User: What is the target, and where is its site?

Model: It is a YCII-related domain-containing protein from Actinomycetes, possibly just one domain. The site covers a helix, the stretch following it and a separate nearby loop.

User: I have the target and a starting antibody Fv, numbered sequentially along each chain.

Target: MFAQLVIFDGPRSPEFSAAADRAGRGRIMPMLASDPVFGPAHPGSYILQAADGGRAVLILADTEAAITHASKLVTGSELLPDEDPALLTDPDHVVTYEVVYAMSPGFPELGNN

Starting Fv: VH: QVQLQQSDAELVKPGASVKISCKASGYTKKNFLMHWVKQKPEQGLEWIGYIWMGDGDTKYNEKFKGKATLTADKSSSTAYMQLNSLTSEDSAVYFCKMINVSYWGQGTTLTVSS VL: DIVMTQSQKFMSTSLGNRVSVTCKASQNVLNRVAWFQQKPGQSPKTLIYSAKYRHSGVPDRFTGSGSGTDFTLTINNVQSEDLAEYFCQQNFDLSLTFGGGTKLEIK

Co-folded model of the target and the binder:
Amino acid sequence: MFAQLVIFDGPRSPEFSAAADRAGRGRIMPMLASDPVFGPAHPGSYILQAADGGRAVLILADTEAAITHASKLVTGSELLPDEDPALLTDPDHVVTYEVVYAMSPGFPELGNN
Amino acid sequence: QVQLQQSDAELVKPGASVKISCKASGYTKKNFLMHWVKQKPEQGLEWIGYIWMGDGDTKYNEKFKGKATLTADKSSSTAYMQLNSLTSEDSAVYFCKMINVSYWGQGTTLTVSS
Amino acid sequence: DIVMTQSQKFMSTSLGNRVSVTCKASQNVLNRVAWFQQKPGQSPKTLIYSAKYRHSGVPDRFTGSGSGTDFTLTINNVQSEDLAEYFCQQNFDLSLTFGGGTKLEIK
């Protein structure tokens, strides 16, 4: 089990947050969930937002290769018609970890279905 | 506005090497995939490979392994393709292409004269 | 490799007509298909991406449809400037493969 932490440092505008939500909910999450390689290898992800508008994405996957595959799918995917490329920035930090312990009983689903 | 600007046309002799450039401008991200595509006159399009500008990772169409070498300068958002041991079969127009914003470069014509 | 097949190499039509260019994938590629227009001496221009979305500045007489393995580019009210070659492309697996092209001729 591997985890990747993708960080967008604050402060960030509400416009950035809205664009990130549009990309995540409208393009990235559906694409990764339906991908025959990443979908089965992906137990979950968490989208985190700081009070100053900074964001983080925690991506869990069975292998580091699945995380690398997902990163290339996201950067190689076509934008939605209503996405503004000027509002999509590179992350400030990307770090991958091996998961050594899991002590959570499970988190409630936060996204709409 | 995103633009892909390729280097000028090349006229070279058989056996030489050439390096074609493609600079992305007007894009806010430095991490993206740059694809390369070959088109011979009156023929279809062939995918050569990609480079991920983030870490320089590459994938090649098997047909072009050993023929093409993809490199990048992330700081200038410029991708390069080197073609080695040129023959007349390498005479073509070469395009760079981004998928995520659906843009093509203007093309670089390579002529290998015998 | 995913093979993209355009069964018609040539199509001929008259101004104002409707034409459909077809493309078949050798496996399910979801909606990960784009359509390009190429005129002689020019780079390809994106018409349609993700099977159905028009690229910026593309006239609404160009429409894309299909998913999975069967894809169609439809040109309504064909204009003289539509004299070109049309290609499909898949980007399902981070590689690209292209259809062989369909040349549209206008009588």

Model: Every structure and binding outcome here comes from computation, not experiment. Each candidate is built on and compared with the incumbent, the best design so far.

User: What does light-chain tyrosine 49 to glutamate do?

Model: It is predicted to be very harmful. This framework tyrosine rests against target Glu78, while the candidate has no reliable modelled position. Repulsion between the glutamates is a plausible cause.

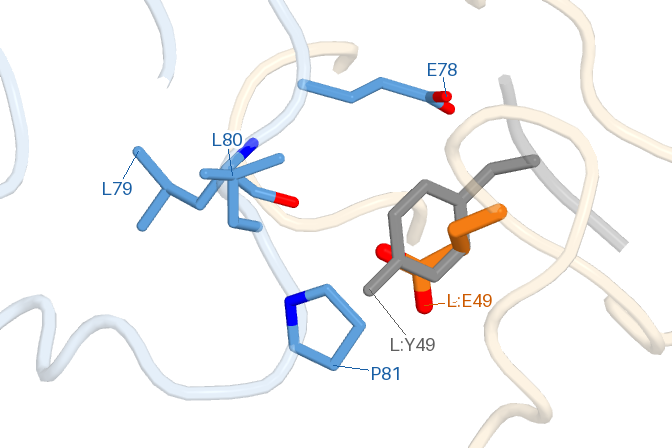
Light-chain tyrosine 49 to glutamate near target Glu78 and Pro81, with the old side chain gray, the new orange and target residues blue. Only one of the repeated predictions is pictured each time, with dashes for its possible hydrogen bonds; a bond that most other predictions lack is treated as absent in the text.

User: And heavy-chain threonine 28 to leucine?

Model: It is predicted to be harmless, but the incumbent stays. This CDR-H1 replacement trades hydrogen bonds to the target backbone at Pro85 and Leu88 for contact with Thr89, apparently an even exchange.

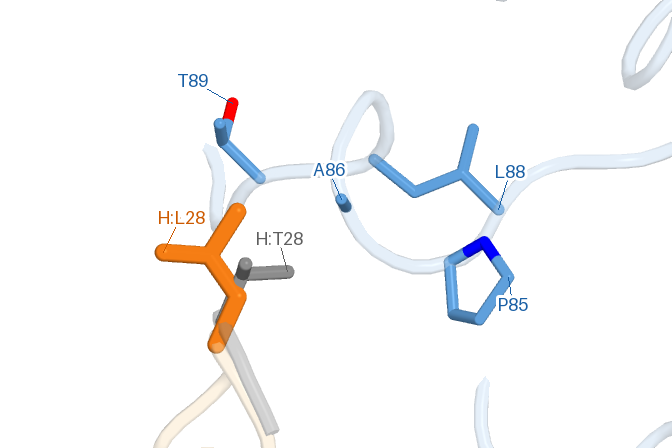
Heavy-chain threonine 28 to leucine near target Pro85, Leu88 and Thr89.

User: Light-chain arginine 32 to serine?

Model: Predicted affinity falls sharply, and the complex becomes uncertain. This CDR-L1 arginine only grazes target Met31 and Leu73, so its contacts do not explain the loss.

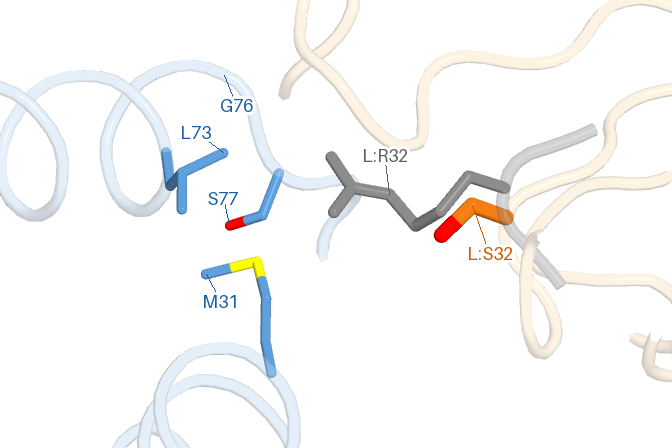
Light-chain arginine 32 to serine near target Met31 and Leu73.

User: How about heavy-chain asparagine 31 to tryptophan?

Model: It is predicted to bind much more tightly and becomes the incumbent. This CDR-H1 position loses its side-chain hydrogen bond to target Asp90, keeping the backbone bond and packing. Heavy-chain Tyr50 and Trp52 gain hydrogen bonds to target Lys72 and Thr75, respectively, while heavy-chain Thr28 loses its own. The bulky ring may reseat the interface.

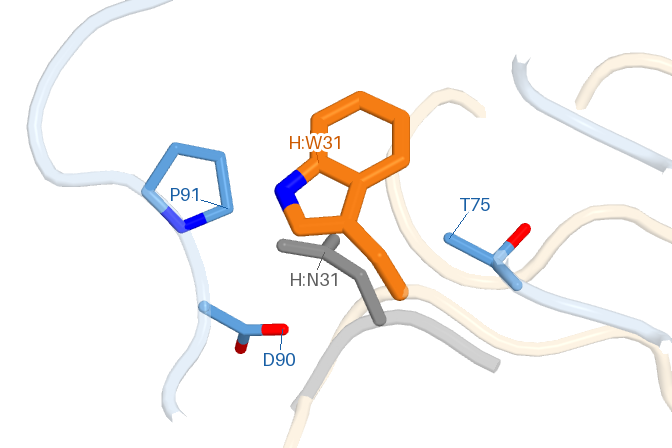
Heavy-chain asparagine 31 to tryptophan near target Thr75, Asp90 and Pro91.

User: What about heavy-chain lysine 29 to phenylalanine, tryptophan 52 to aspartate and asparagine 100 to arginine together?

Model: The candidate ranks worse. In CDR-H1, Phe29 loses close packing along target Leu88 to Asp90. In CDR-H2, Asp52 forms a salt bridge with target Lys72 but drops the bond to Thr75. In CDR-H3, Arg100 approaches the similarly charged target Arg27. Any could contribute.

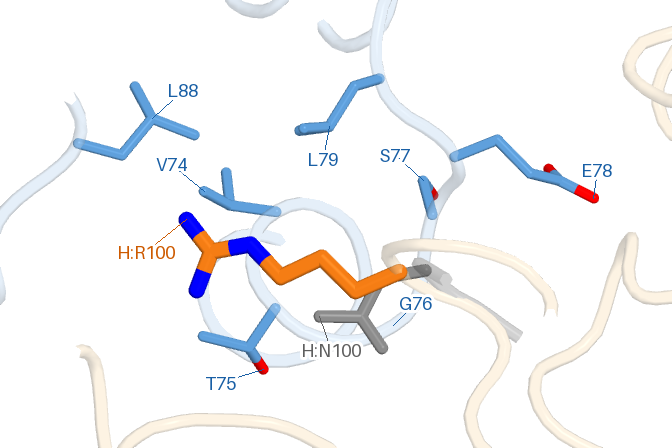
Heavy-chain asparagine 100 to arginine near target Val74 through Leu79.

User: Heavy-chain asparagine 100 to glutamine?

Model: Predicted affinity rises, making this the incumbent. Asparagine only skims the target. Glutamine hydrogen-bonds to the target backbone at Val74 and Ser77 and packs against Ser77 and Leu79. Its extra methylene probably brings the amide within reach.

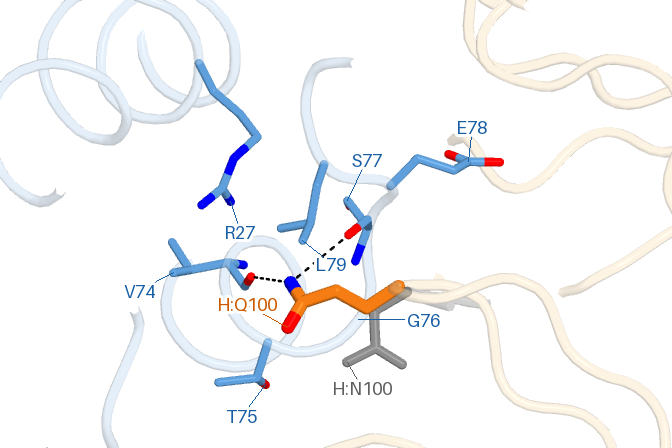
Heavy-chain asparagine 100 to glutamine near target Val74, Ser77 and Leu79.

User: Light-chain leucine 30 to asparagine?

Model: It ranks about the same and is not kept. A faint CDR-L1 contact with target Ser34 becomes a hydrogen bond, perhaps worth little against competing water.

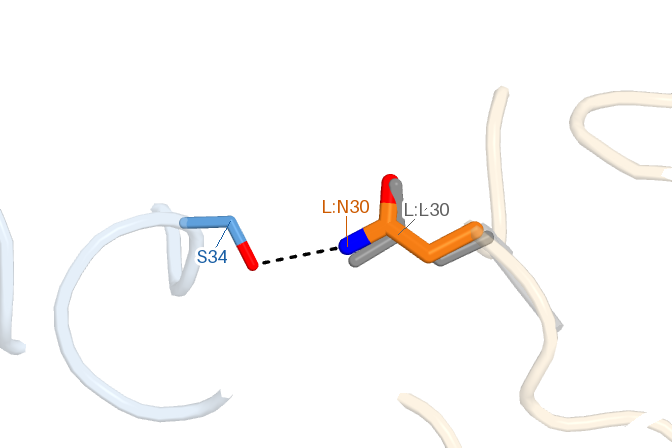
Light-chain leucine 30 to asparagine near target Ser34.

User: What if heavy-chain phenylalanine 32 to tyrosine, glycine 54 to tyrosine and isoleucine 99 to threonine are combined?

Model: The combination is predicted to be helpful, and all three join the incumbent. In CDR-H1, position 32 still only brushes target Thr75. In CDR-H2, Tyr54 covers target Pro91 and Val94, where glycine had no lasting contact. In CDR-H3, Thr99 trades packing against target Ser77 and Glu78 for a hydrogen bond to Thr75's backbone. Heavy-chain Trp31 also settles against target Thr75 and Pro91. Credit cannot be divided.

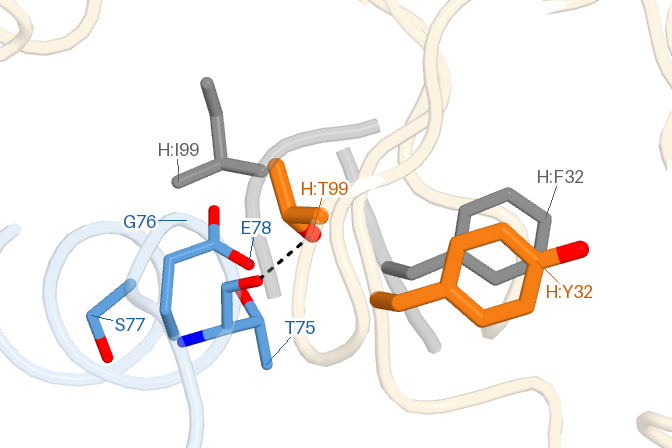
Heavy-chain isoleucine 99 to threonine and phenylalanine 32 to tyrosine near target Thr75 through Glu78.

User: Heavy-chain lysine 30 to asparagine, threonine 99 to glutamine and valine 101 to lysine?

Model: This candidate is predicted to bind far more weakly. Position 30 in CDR-H1 keeps its backbone bond to target Asp90. In CDR-H3, Gln99 bonds to target Gly76 instead of Thr75, Lys101 leaves target Pro85 for Glu78 and Leu79, and Lys97 loses its salt bridge to Glu78. The longer side chains may disturb the loop's fit.

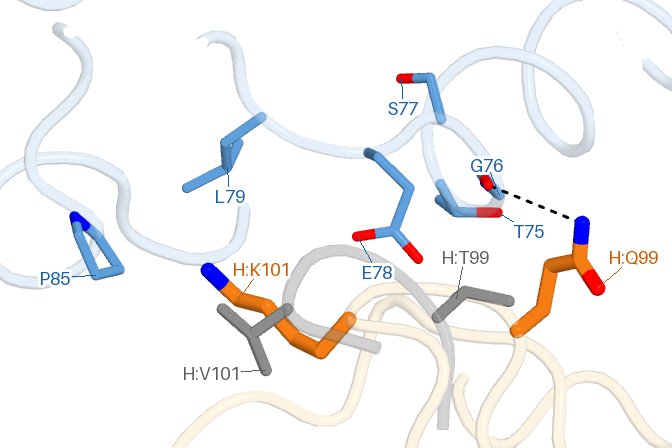
Heavy-chain threonine 99 to glutamine and valine 101 to lysine near target Thr75, Gly76, Glu78 and Pro85.

User: Heavy-chain lysine 29 to phenylalanine on its own?

Model: It is predicted to be harmful. Lysine hydrogen-bonds to target Pro85's backbone and lies along Leu88, Thr89 and Asp90; phenylalanine retains only Leu88. Heavy-chain Gln100 also loses its side-chain hydrogen bonds. A flexible chain with a polar tip seems to fit better than a ring.

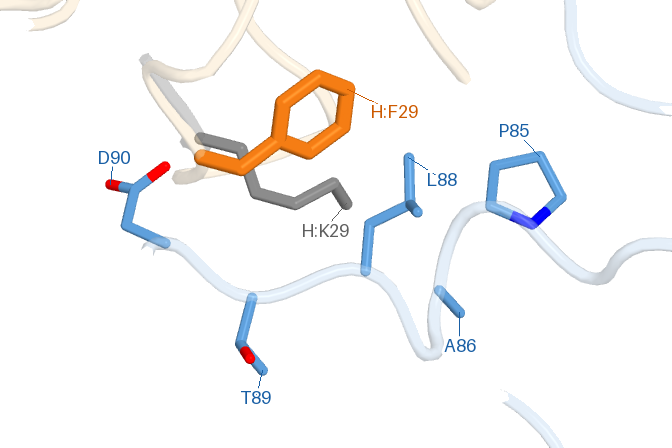
Heavy-chain lysine 29 to phenylalanine near target Pro85, Leu88 and Asp90.

User: Heavy-chain tryptophan 31 to asparagine and threonine 99 to isoleucine, plus light-chain leucine 30 to asparagine?

Model: Predicted affinity falls. Heavy-chain Asn31 loses packing against target Pro91 and Val94, and Ile99 gives up the bond to target Thr75. Light-chain Asn30 again bonds to target Ser34. That replacement was neutral earlier, so the reversions are the likelier cause.

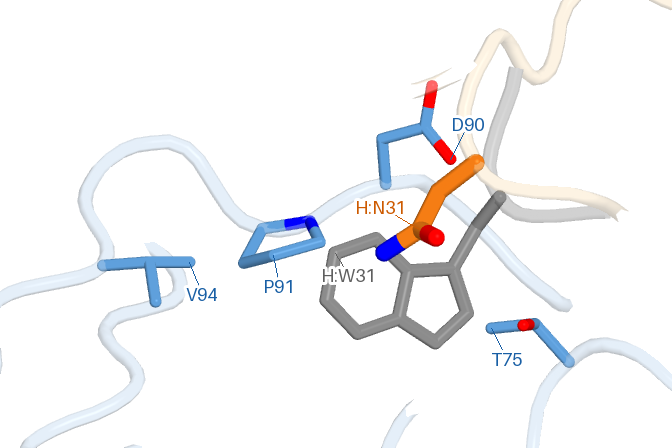
Heavy-chain tryptophan 31 to asparagine near target Thr75, Pro91 and Val94.

User: Heavy-chain tyrosine 54 to tryptophan?

Model: Predicted affinity holds steady, so tyrosine stays. Both rings cover target Pro91 and Val94; tryptophan also reaches Asp90, without evident benefit.

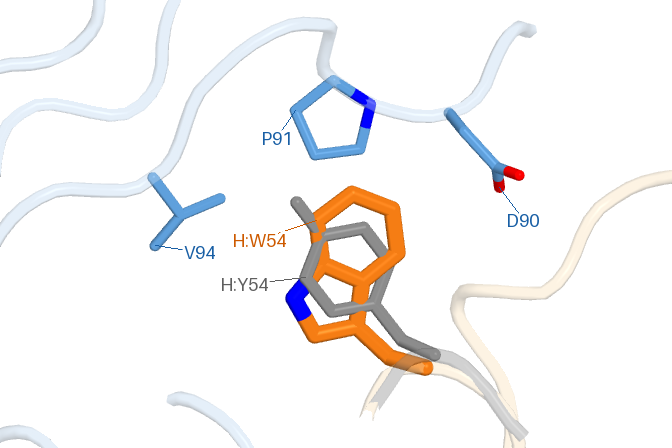
Heavy-chain tyrosine 54 to tryptophan near target Asp90, Pro91 and Val94.

User: Heavy-chain tryptophan 31 to phenylalanine, leucine 33 to phenylalanine and glutamine 100 to methionine?

Model: Together they rank far worse. Phe31 loses contact with target Val94 and the backbone bond to Asp90. Phe33, in CDR-H1, adds target Lys72 to its Thr75 and Gly76 contacts. Met100 lacks the amide that bonds to target Val74, Thr75 and Ser77. That loss probably matters, though it is not isolated here.

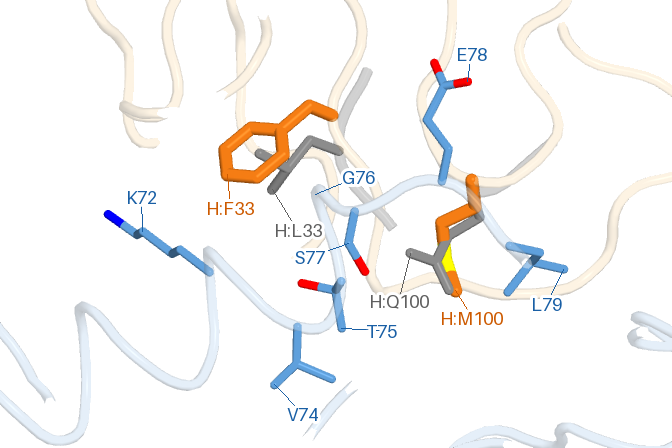
Heavy-chain glutamine 100 to methionine and leucine 33 to phenylalanine near target Lys72, Val74, Thr75 and Ser77.

User: Light-chain arginine 32 to asparagine?

Model: It is predicted to bind more weakly. In this incumbent, arginine forms a salt bridge with target Asp35, whereas asparagine makes no lasting contact. Serine also fared badly, suggesting that length or positive charge matters.

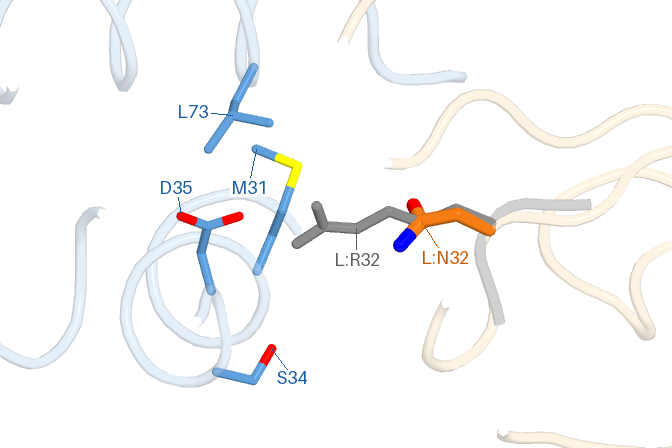
Light-chain arginine 32 to asparagine near target Ser34 and Asp35.

User: Light-chain phenylalanine 92 to tyrosine?

Model: The ranking is essentially unchanged, and the incumbent stands. Either ring in CDR-L3 rests against target Pro36, so the hydroxyl seems dispensable.

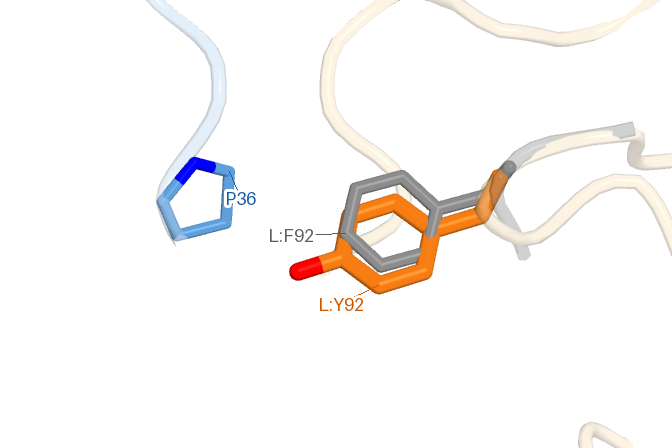
Light-chain phenylalanine 92 to tyrosine near target Pro36.

User: Which design is best overall?

Model: The one carrying heavy-chain Trp31, Tyr32, Tyr54, Thr99 and Gln100. It ranks far better than the start, with a confidently predicted interface.

Final Fv: VH: QVQLQQSDAELVKPGASVKISCKASGYTKKWYLMHWVKQKPEQGLEWIGYIWMYDGDTKYNEKFKGKATLTADKSSSTAYMQLNSLTSEDSAVYFCKMTQVSYWGQGTTLTVSS VL: DIVMTQSQKFMSTSLGNRVSVTCKASQNVLNRVAWFQQKPGQSPKTLIYSAKYRHSGVPDRFTGSGSGTDFTLTINNVQSEDLAEYFCQQNFDLSLTFGGGTKLEIK

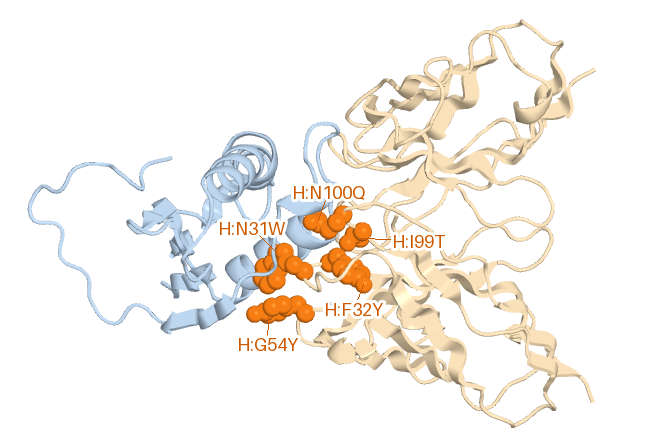
The final complex, with the target pale blue, the binder pale orange and side chains differing from the start as orange spheres.

User: What does this target want from a binder?

Model: The predictions favor neutral hydrogen-bonding side chains against the target backbone from Val74 to Ser77: heavy-chain Gln100 and, less certainly, Thr99. They favor large rings over target Pro91 and Val94: heavy-chain Trp31, with tyrosine or tryptophan at 54.

They also favor keeping heavy-chain Lys29 along target Pro85 to Asp90, light-chain Arg32 opposite target Asp35 and light-chain Tyr49 against target Glu78. Salt bridges from heavy-chain Asp57 and Lys97 to target Lys72 and Glu78 appear in the model, but neither position was varied.

The replacements to avoid, by these predictions, are glutamate at light-chain 49, short neutral residues at light-chain 32 and phenylalanine at heavy-chain 29. Arginine or methionine at heavy-chain 100 is also suspect, though each appeared only in combination.